# Mutating a minibinder against a bacterial acyl-CoA dehydrogenase domain protein

The target was a bacterial acyl-CoA dehydrogenase/oxidase C-terminal domain-containing protein.

Target sequence: MINHATTEVFIDDLRISQDQRIGKEGKGFRYILDGMNAERILIGAECIGDARWFIQKATDYAKNREVFNRPIGQNQGIQFPIARAYAQSEAADLMVRKAGELFDSGEPCGKEANMAKLLAADASWEAADVCMQTHGGFGFAEEYDIERKFRETRLYRIAPVSTNLILSYLAEHVLGLPRSF

Starting minibinder sequence: MLERLRELAEEAKEEAKKNGPSDEVMEILAEAAKVVRELAEDYEDDELVKKAVRIFRSQFRHSPEYEDYPELFVDDAIEILEILAEVVEEASR

Predicted structure:
Amino acid sequence: MINHATTEVFIDDLRISQDQRIGKEGKGFRYILDGMNAERILIGAECIGDARWFIQKATDYAKNREVFNRPIGQNQGIQFPIARAYAQSEAADLMVRKAGELFDSGEPCGKEANMAKLLAADASWEAADVCMQTHGGFGFAEEYDIERKFRETRLYRIAPVSTNLILSYLAEHVLGLPRSF
Amino acid sequence: MLERLRELAEEAKEEAKKNGPSDEVMEILAEAAKVVRELAEDYEDDELVKKAVRIFRSQFRHSPEYEDYPELFVDDAIEILEILAEVVEEASR
């Protein structure tokens, strides 16, 4: 059973969104679109921060965790995934920086903002996975903080636009592929 | 409240799987929004809970982008609720 007050709030939120779209074509509507691009770039930058955080945690653990008196970071099965996540994260950071430069200069940046968010979120998620694999199944001292950061980077794969929505935009509006169902 | 949130996320998921992005799914998500508001008050000092709440509410501000992809809107909203439930559980321990 839906609470009447909650239904009214939901309907009012919808009406505000429609008014912003319909009644403000022109400079106001362009401002709204600029805000969406800024949010994509900002979340992309947040993802890069998360990725670097995960890589730092994985690196520190691998340097200090010893098995048979040797740091596990000597194992190429551990160090190579960390190095790859690093390279991917730094490549995504370049796209985030490019999108930010275009936005700050007032140039059109929708394509770059979307690609920056897509790539940064993917890099952060891979860094998170590598961080967890490096720590293994042990109860480690930083487990709570790492799990909380995992939740954060998972949210960033959805917000402000999800991976699949970005891919649809790139395919249809940038590349001109036919709209899917 | 945490158990209620999980129940609503599962109900929305099952309804969406069965009937797609129906009016019933939207009613379930509206009920979930009431629970989310109450959880936000209980965890106002937890930055990650607050972030998840803000992200959930922003879905409705981004509705024009989802206009052609209502299934993605529903899927994304449900996943945010599932993450929020996990974050609240961790904060409550």

All structures and binding outcomes described here were predicted by computer, and none was measured in an experiment.

## 1. K50R

The mutation K50R, in the binder's third helix, left predicted binding about the same. Neither Lys50 nor the arginine that replaced it kept up any contact with the target. The modelled pose shifted, and the binder's Glu65 came to rest against target Leu165 instead of Met36. The starting sequence remained the working design.

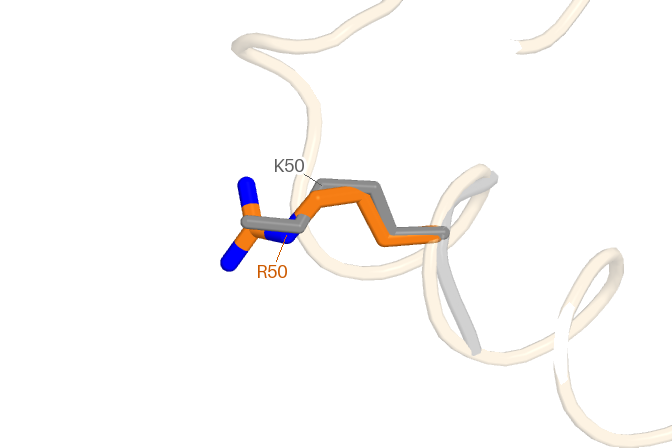
K50R with the old binder laid onto the new pose, the old side chain gray and the new one orange; target residues, blue in close-ups, are too distant to appear here. Here and below, any dashes link polar atoms that lie close in one sampled model; the text follows the consensus of the predictions, so the two can differ.

## 2. D46E and L72F

Pairing D46E, in a loop, with L72F, in helix 4, gave a mutant predicted to bind far more weakly. In the working design, Asp46 formed a salt bridge with target Arg148, while Leu72 lay against target Asn164 and Leu165. The mutant could not be placed reliably on the target, so there were no new contacts to show which mutation did the harm. Both were dropped.

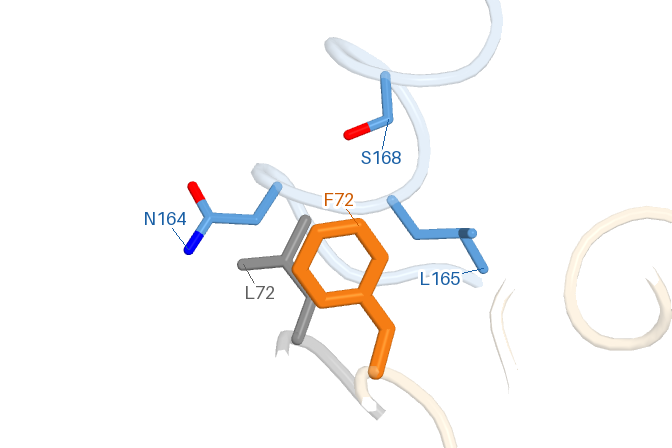
L72F with target residues Asn164, Leu165 and Ser168.

## 3. V49Y and E90D

The mutant carrying V49Y in helix 3 and E90D in helix 4 underperformed in silico. Binder Val49 had only grazed target Arg148, and tyrosine found no lasting partner. Binder Glu90 had formed salt bridges with target Arg148 and Arg151; aspartate kept only the latter and still sat near the target's negatively charged Glu147.

The pose also moved, and the binder's Val87 lost its contacts with those arginines. A shorter reach at position 90 may have contributed, though the tyrosine could not be ruled out. Neither mutation was kept.

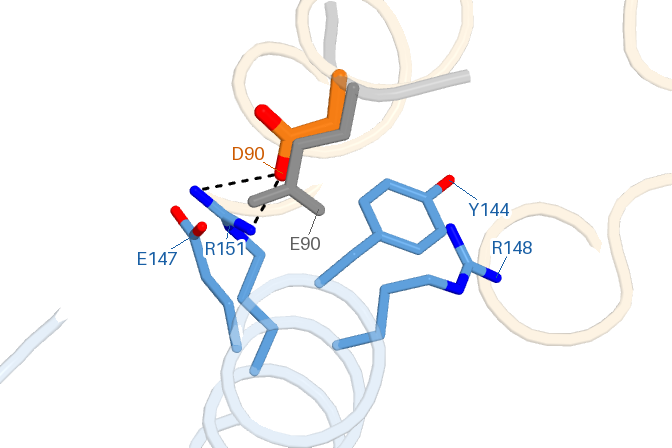
E90D beside Tyr144, Glu147, Arg148 and Arg151 of the target.

## 4. H62N

With H62N, in the loop after helix 3, the binder was predicted to bind more tightly. Its His62 had made a hydrogen bond to target Glu39, whereas asparagine made no consistent contact, so the contacts did not explain the gain. H62N became part of the working design.

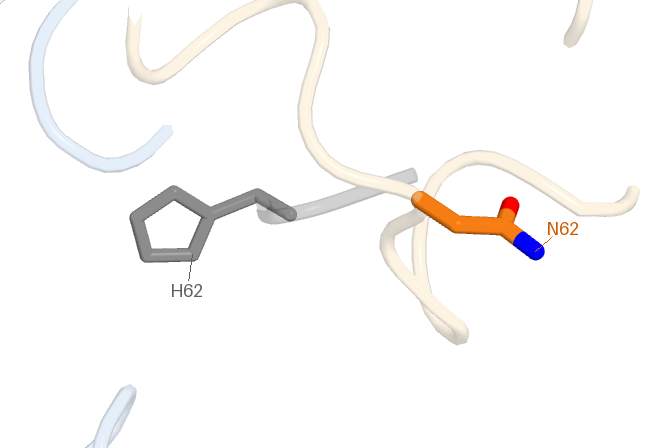
H62N with the old binder laid onto the new pose and no target residue near enough to draw.

## 5. R54Y and I55F

Adding R54Y and I55F, neighbours in helix 3, produced a mutant that outperformed the working design in silico. Binder Arg54 had no stable partner, but Tyr54 nestled against target Ile11 and Glu39 and hydrogen-bonded to the glutamate. Binder Phe55 retained the isoleucine's contacts with target Leu155 and Ala159 and extended to Ile43 and Pro160. Elsewhere, target Leu155 traded a contact with binder Ala52 for one with Ile80, and binder Pro64 met target Met36.

The aromatic rings probably covered more nonpolar surface, with the tyrosine also supplying a polar partner for an acidic group. Their separate contributions were unknown, and both were carried forward.

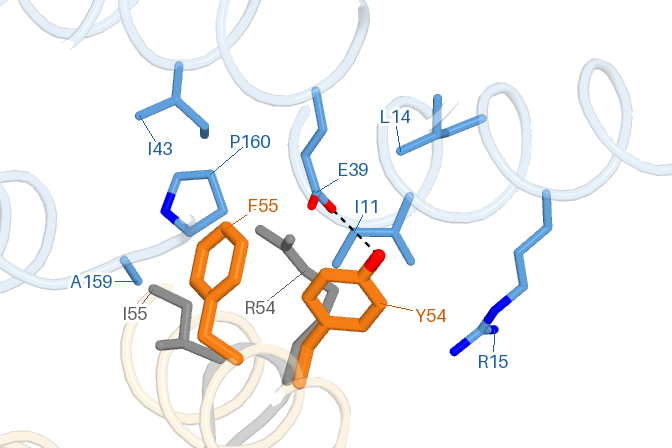
R54Y and I55F among target residues including Ile11, Arg15, Glu39, Ile43, Ala159 and Pro160.

## 6. F60M and E90M

F60M in helix 3, together with E90M in helix 4, led to tighter predicted binding. Binder position 60 had no sustained contact with the target before or after. At position 90, methionine gave up the glutamate's salt bridges but lay across target Tyr144, Glu147, Arg148 and Arg151, with a backbone hydrogen bond to Tyr144.

A long, neutral side chain plausibly suited this patch because it could touch the carbon-rich stems of the charged residues without repelling Glu147. Still, an indirect effect of F60M remained possible. Both mutations joined the working design.

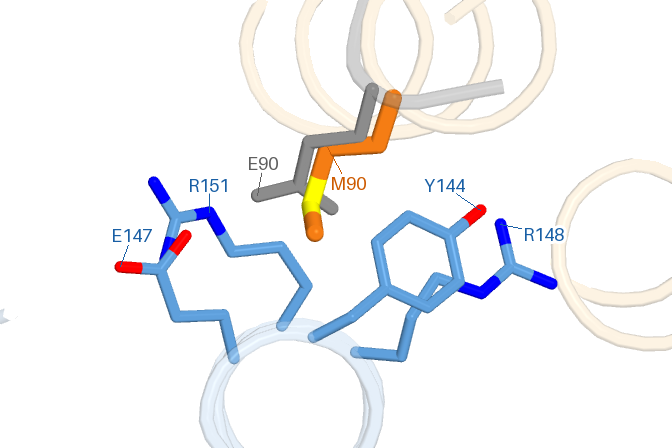
E90M with the target's Tyr144, Glu147, Arg148 and Arg151.

## 7. P64R

The loop mutation P64R made no appreciable difference to computed binding. Binder Pro64 had leaned on target Phe29, while arginine merely brushed target Leu33 and Met36. The proline's contact therefore seemed to matter little. The working design stayed as it was.

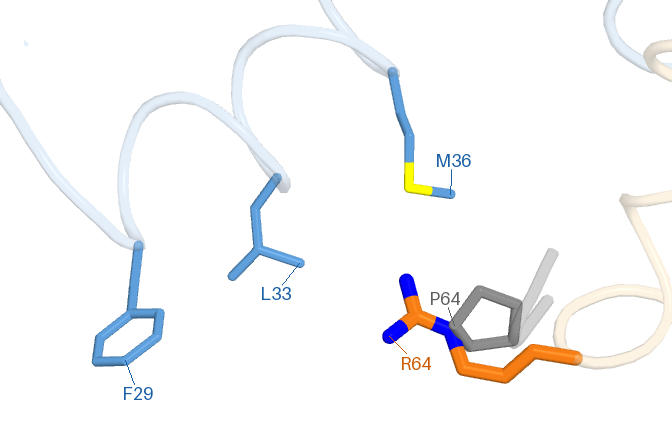
P64R near target Phe29, Leu33 and Met36.

## 8. L48F

The L48F mutant, altered in helix 3, was predicted to bind much more weakly. Phenylalanine sat against target Arg148 and Glu152, just as leucine had, but the salt bridge between binder Asp46 and target Arg148 disappeared. The larger, flat ring may have disturbed that arginine while gaining no new partner of its own. The binder kept Leu48.

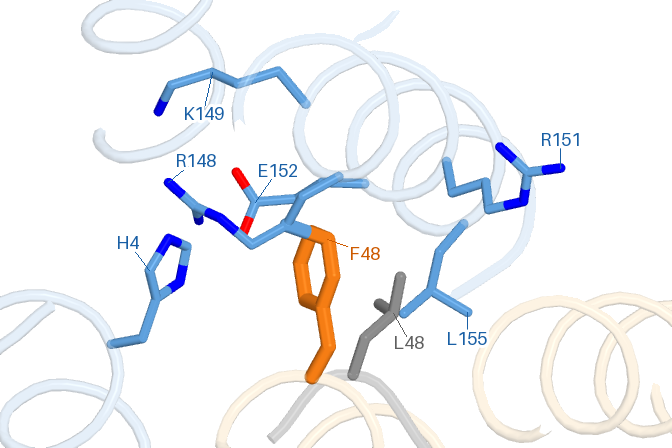
L48F surrounded by target residues including Arg148, Arg151, Glu152 and Leu155.

## 9. I83W

I83W, in helix 4, underperformed by a wide margin in silico. Binder Ile83 had fitted against target Arg154 and Leu155. Tryptophan preserved those contacts, reached target Arg151 and hydrogen-bonded to its backbone.

Its neighbours along the helix fared less well: binder Asp76 no longer touched target Ile158, binder Glu79 lost its salt bridge to target Arg154, and binder Ile80 parted from target Leu155. The bulky ring probably kept the helix from seating properly, a reminder that one residue can gain contacts while the interface as a whole suffers. The mutation was discarded.

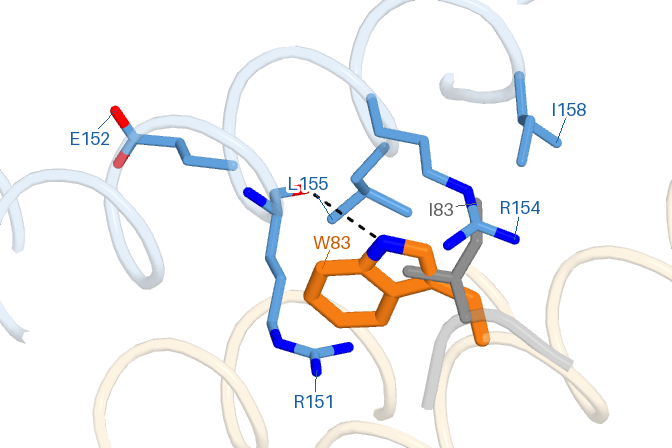
I83W with target Arg151, Glu152, Arg154, Leu155 and Ile158.

## 10. I83K and A91W

Combining I83K and A91W, both in helix 4, sharply weakened predicted binding. No dependable pose emerged, so only the old contacts offered clues. Lysine put a positive charge where binder Ile83 had touched the target's positive Arg154 and nonpolar Leu155. Tryptophan added considerable bulk where binder Ala91 had just skimmed target Tyr144 and Arg148. Either could have been disruptive, and neither was retained.

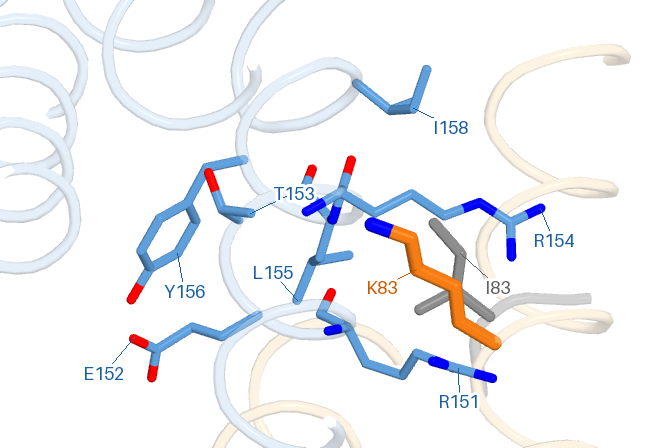
I83K, with the mutant laid onto the earlier design's pose, beside target residues including Arg151, Arg154, Leu155 and Ile158.

## 11. P64M and E65P

A mutant with the adjacent loop mutations P64M and E65P performed on a par with the working design in silico. Binder Met64 kept the contact with target Phe29 and added Met36. Binder Pro65 also touched that methionine, but the salt bridge from Glu65 to target Arg40 was gone. The new packing may have offset the lost charge pair, or this stretch of loop may have contributed little either way. The pair was not adopted.

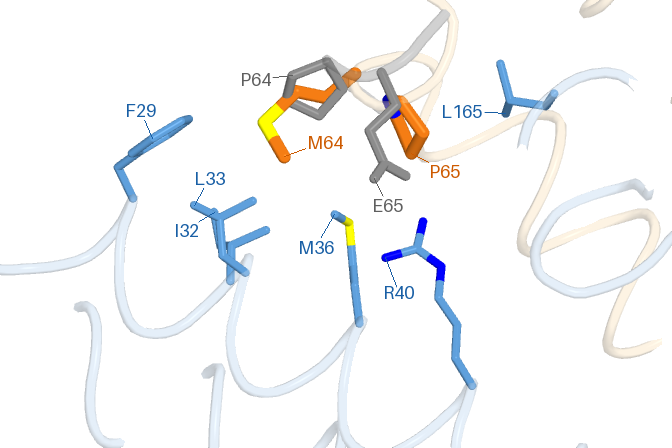
P64M and E65P with target residues including Phe29, Met36 and Arg40.

## 12. R61P and Y69D

With R61P at the end of helix 3 and Y69D in the following loop, the binder was expected to bind more weakly. Position 61 had no persistent target contact in either form. Binder Tyr69 had rested on target Leu165 and Ser168 and hydrogen-bonded to Glu172, and aspartate did none of this. Binder Phe55 also lost touch with target Ile43, although binder Gln59 and Glu82 picked up target Pro160 and Arg154, respectively.

Proline might have distorted the end of the helix, or the new negative charge might have been unwelcome near target Glu172. Both mutations were set aside.

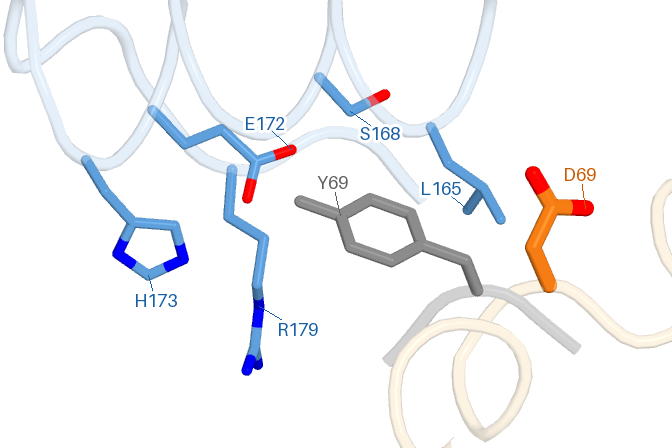
Y69D alongside target Leu165, Ser168, Glu172, His173 and Arg179.

## 13. V87S and A91G

The helix 4 mutations V87S and A91G together underperformed severely in silico. Binder Val87 had packed against target Arg151, and binder Ala91 had lain at the fringe of target Tyr144 and Arg148. The mutant's placement was too uncertain to read contacts from. Both substitutions removed nonpolar surface, and glycine tends to destabilize helices, so poorer packing or a looser helix end could have been responsible. The working design was unchanged.

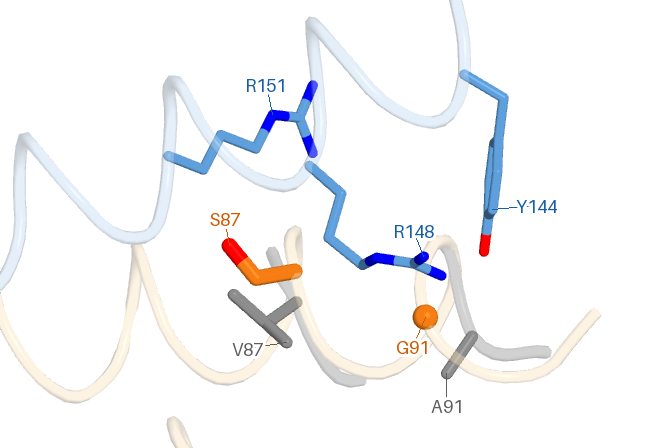
V87S and A91G with Tyr144, Arg148 and Arg151 of the target.

## 14. L72W and E86R

After L72W and E86R, both in helix 4, predicted binding was roughly unchanged. Binder Trp72 met target Asn164 and Leu165 as leucine had, which suggested that size alone did not explain the result for the earlier mutant containing L72F.

Binder Glu86 had formed salt bridges with target Arg151 and Arg154. Arginine paired with target Glu147 instead, while lying against the like-charged Arg151. This patch of mixed charge apparently offered a partner for either sign, though the two mutations could also have cancelled out. Neither was carried forward.

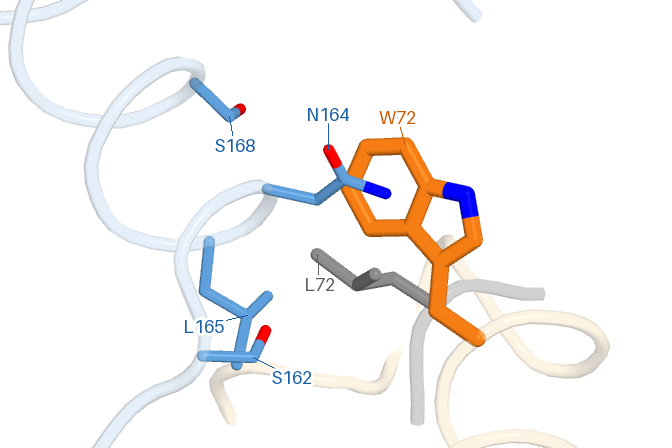
L72W next to target Ser162, Asn164, Leu165 and Ser168.

## 15. I83D

On its own, I83D in helix 4 was predicted to weaken binding. The aspartate formed a salt bridge with target Arg154 but lost the isoleucine's contact with target Leu155. Meanwhile, binder Glu79 lost its own bridge to that arginine, and binder Ile80 came away from the leucine. In effect, the mutant seemed to exchange one salt bridge for another while giving up nonpolar packing. Ile83 stayed in the working design.

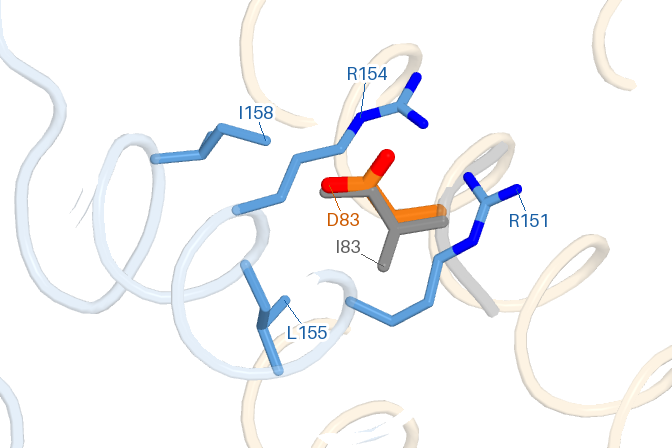
I83D facing target Arg151, Arg154, Leu155 and Ile158.

## 16. E65Q and Y69S

The loop mutant with E65Q and Y69S roughly matched the working design in silico. Binder Gln65 replaced the salt bridge to target Arg40 with a hydrogen bond, bonded to the backbone of target Pro160 and touched target Leu165. Binder Ser69 kept none of the tyrosine's contacts.

Glutamine may have compensated, or the tyrosine may have been dispensable. Either way, losing Tyr69 did not always carry the predicted cost seen with R61P and Y69D. The mutations were not taken up.

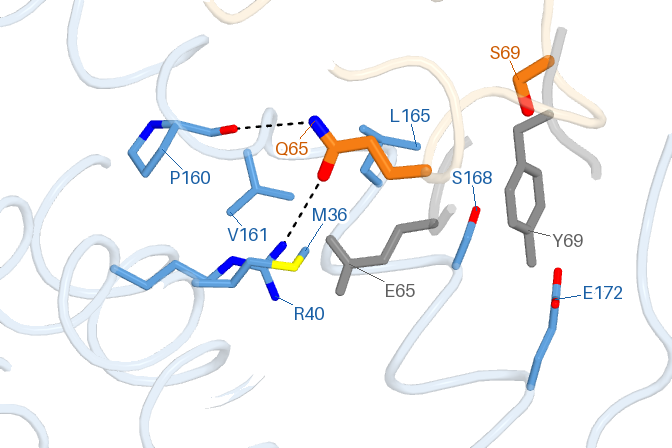
E65Q and Y69S with target residues including Arg40, Pro160, Leu165, Ser168 and Glu172.

## 17. I83T

The I83T mutant underperformed the working design in silico. Threonine, branched like isoleucine but smaller and polar, still touched target Leu155 from helix 4, and it hydrogen-bonded to target Arg154 instead of packing against it. The new bond apparently did not repay the loss of nonpolar bulk, and the mutation was not kept.

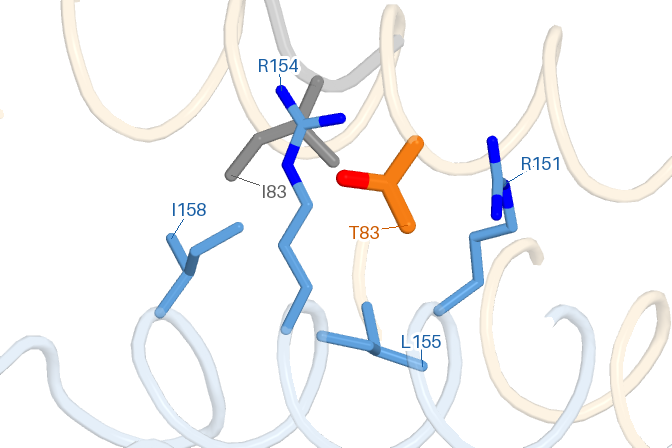
I83T with the target's Arg151, Arg154, Leu155 and Ile158.

## The final design

The best design overall was the one reached with mutant 6, carrying R54Y, I55F, F60M, H62N and E90M. It was predicted to bind far more tightly than the starting minibinder, and its interface was modelled with confidence.

Final sequence: MLERLRELAEEAKEEAKKNGPSDEVMEILAEAAKVVRELAEDYEDDELVKKAVYFFRSQMRNSPEYEDYPELFVDDAIEILEILAEVVEMASR

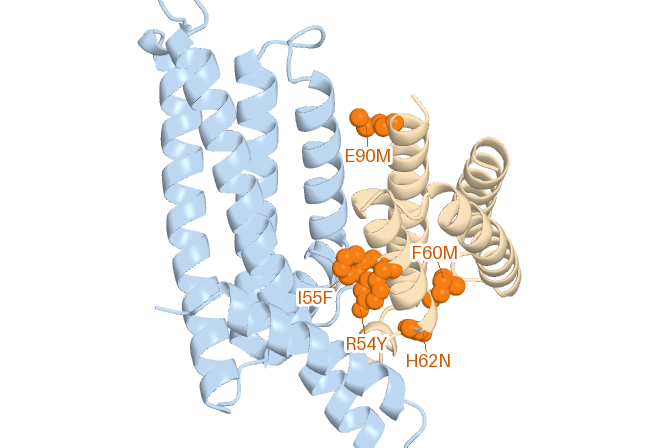
The whole final complex, with the target pale blue, the binder pale orange and the side chains that differ from the start as orange spheres.

## What this target wants from a binder

The predictions favored well-fitted nonpolar side chains around target Leu155 and Ile158, supplied by binder Phe55, Ile80 and Ile83. Position 83 gave the clearest lesson: medium-sized, nonpolar isoleucine outperformed tryptophan, aspartate and threonine, although each added a polar interaction. At binder position 48, leucine was strongly preferred to phenylalanine.

Aromatic rings were favored as a pair at binder positions 54 and 55, with Tyr54 hydrogen-bonding to target Arg15 and Glu39 in the final model. The target's Arg148, Arg151 and Arg154 were met by the binder's acidic Asp46, Glu79 and Glu86, alongside nonpolar Val87 and Met90. That long, neutral methionine was favored together with Met60, and Asn62 was preferred to histidine for reasons the contacts did not reveal. Binder loop positions 64 and 65 tolerated varied chemistry.

The predictions argued against extra bulk at binder positions 48 and 83, against charged or polar residues at 83, and against shrinking 87 and 91 together. The combinations D46E with L72F, V49Y with E90D, and R61P with Y69D were also disfavored, though no single mutation in them could be blamed.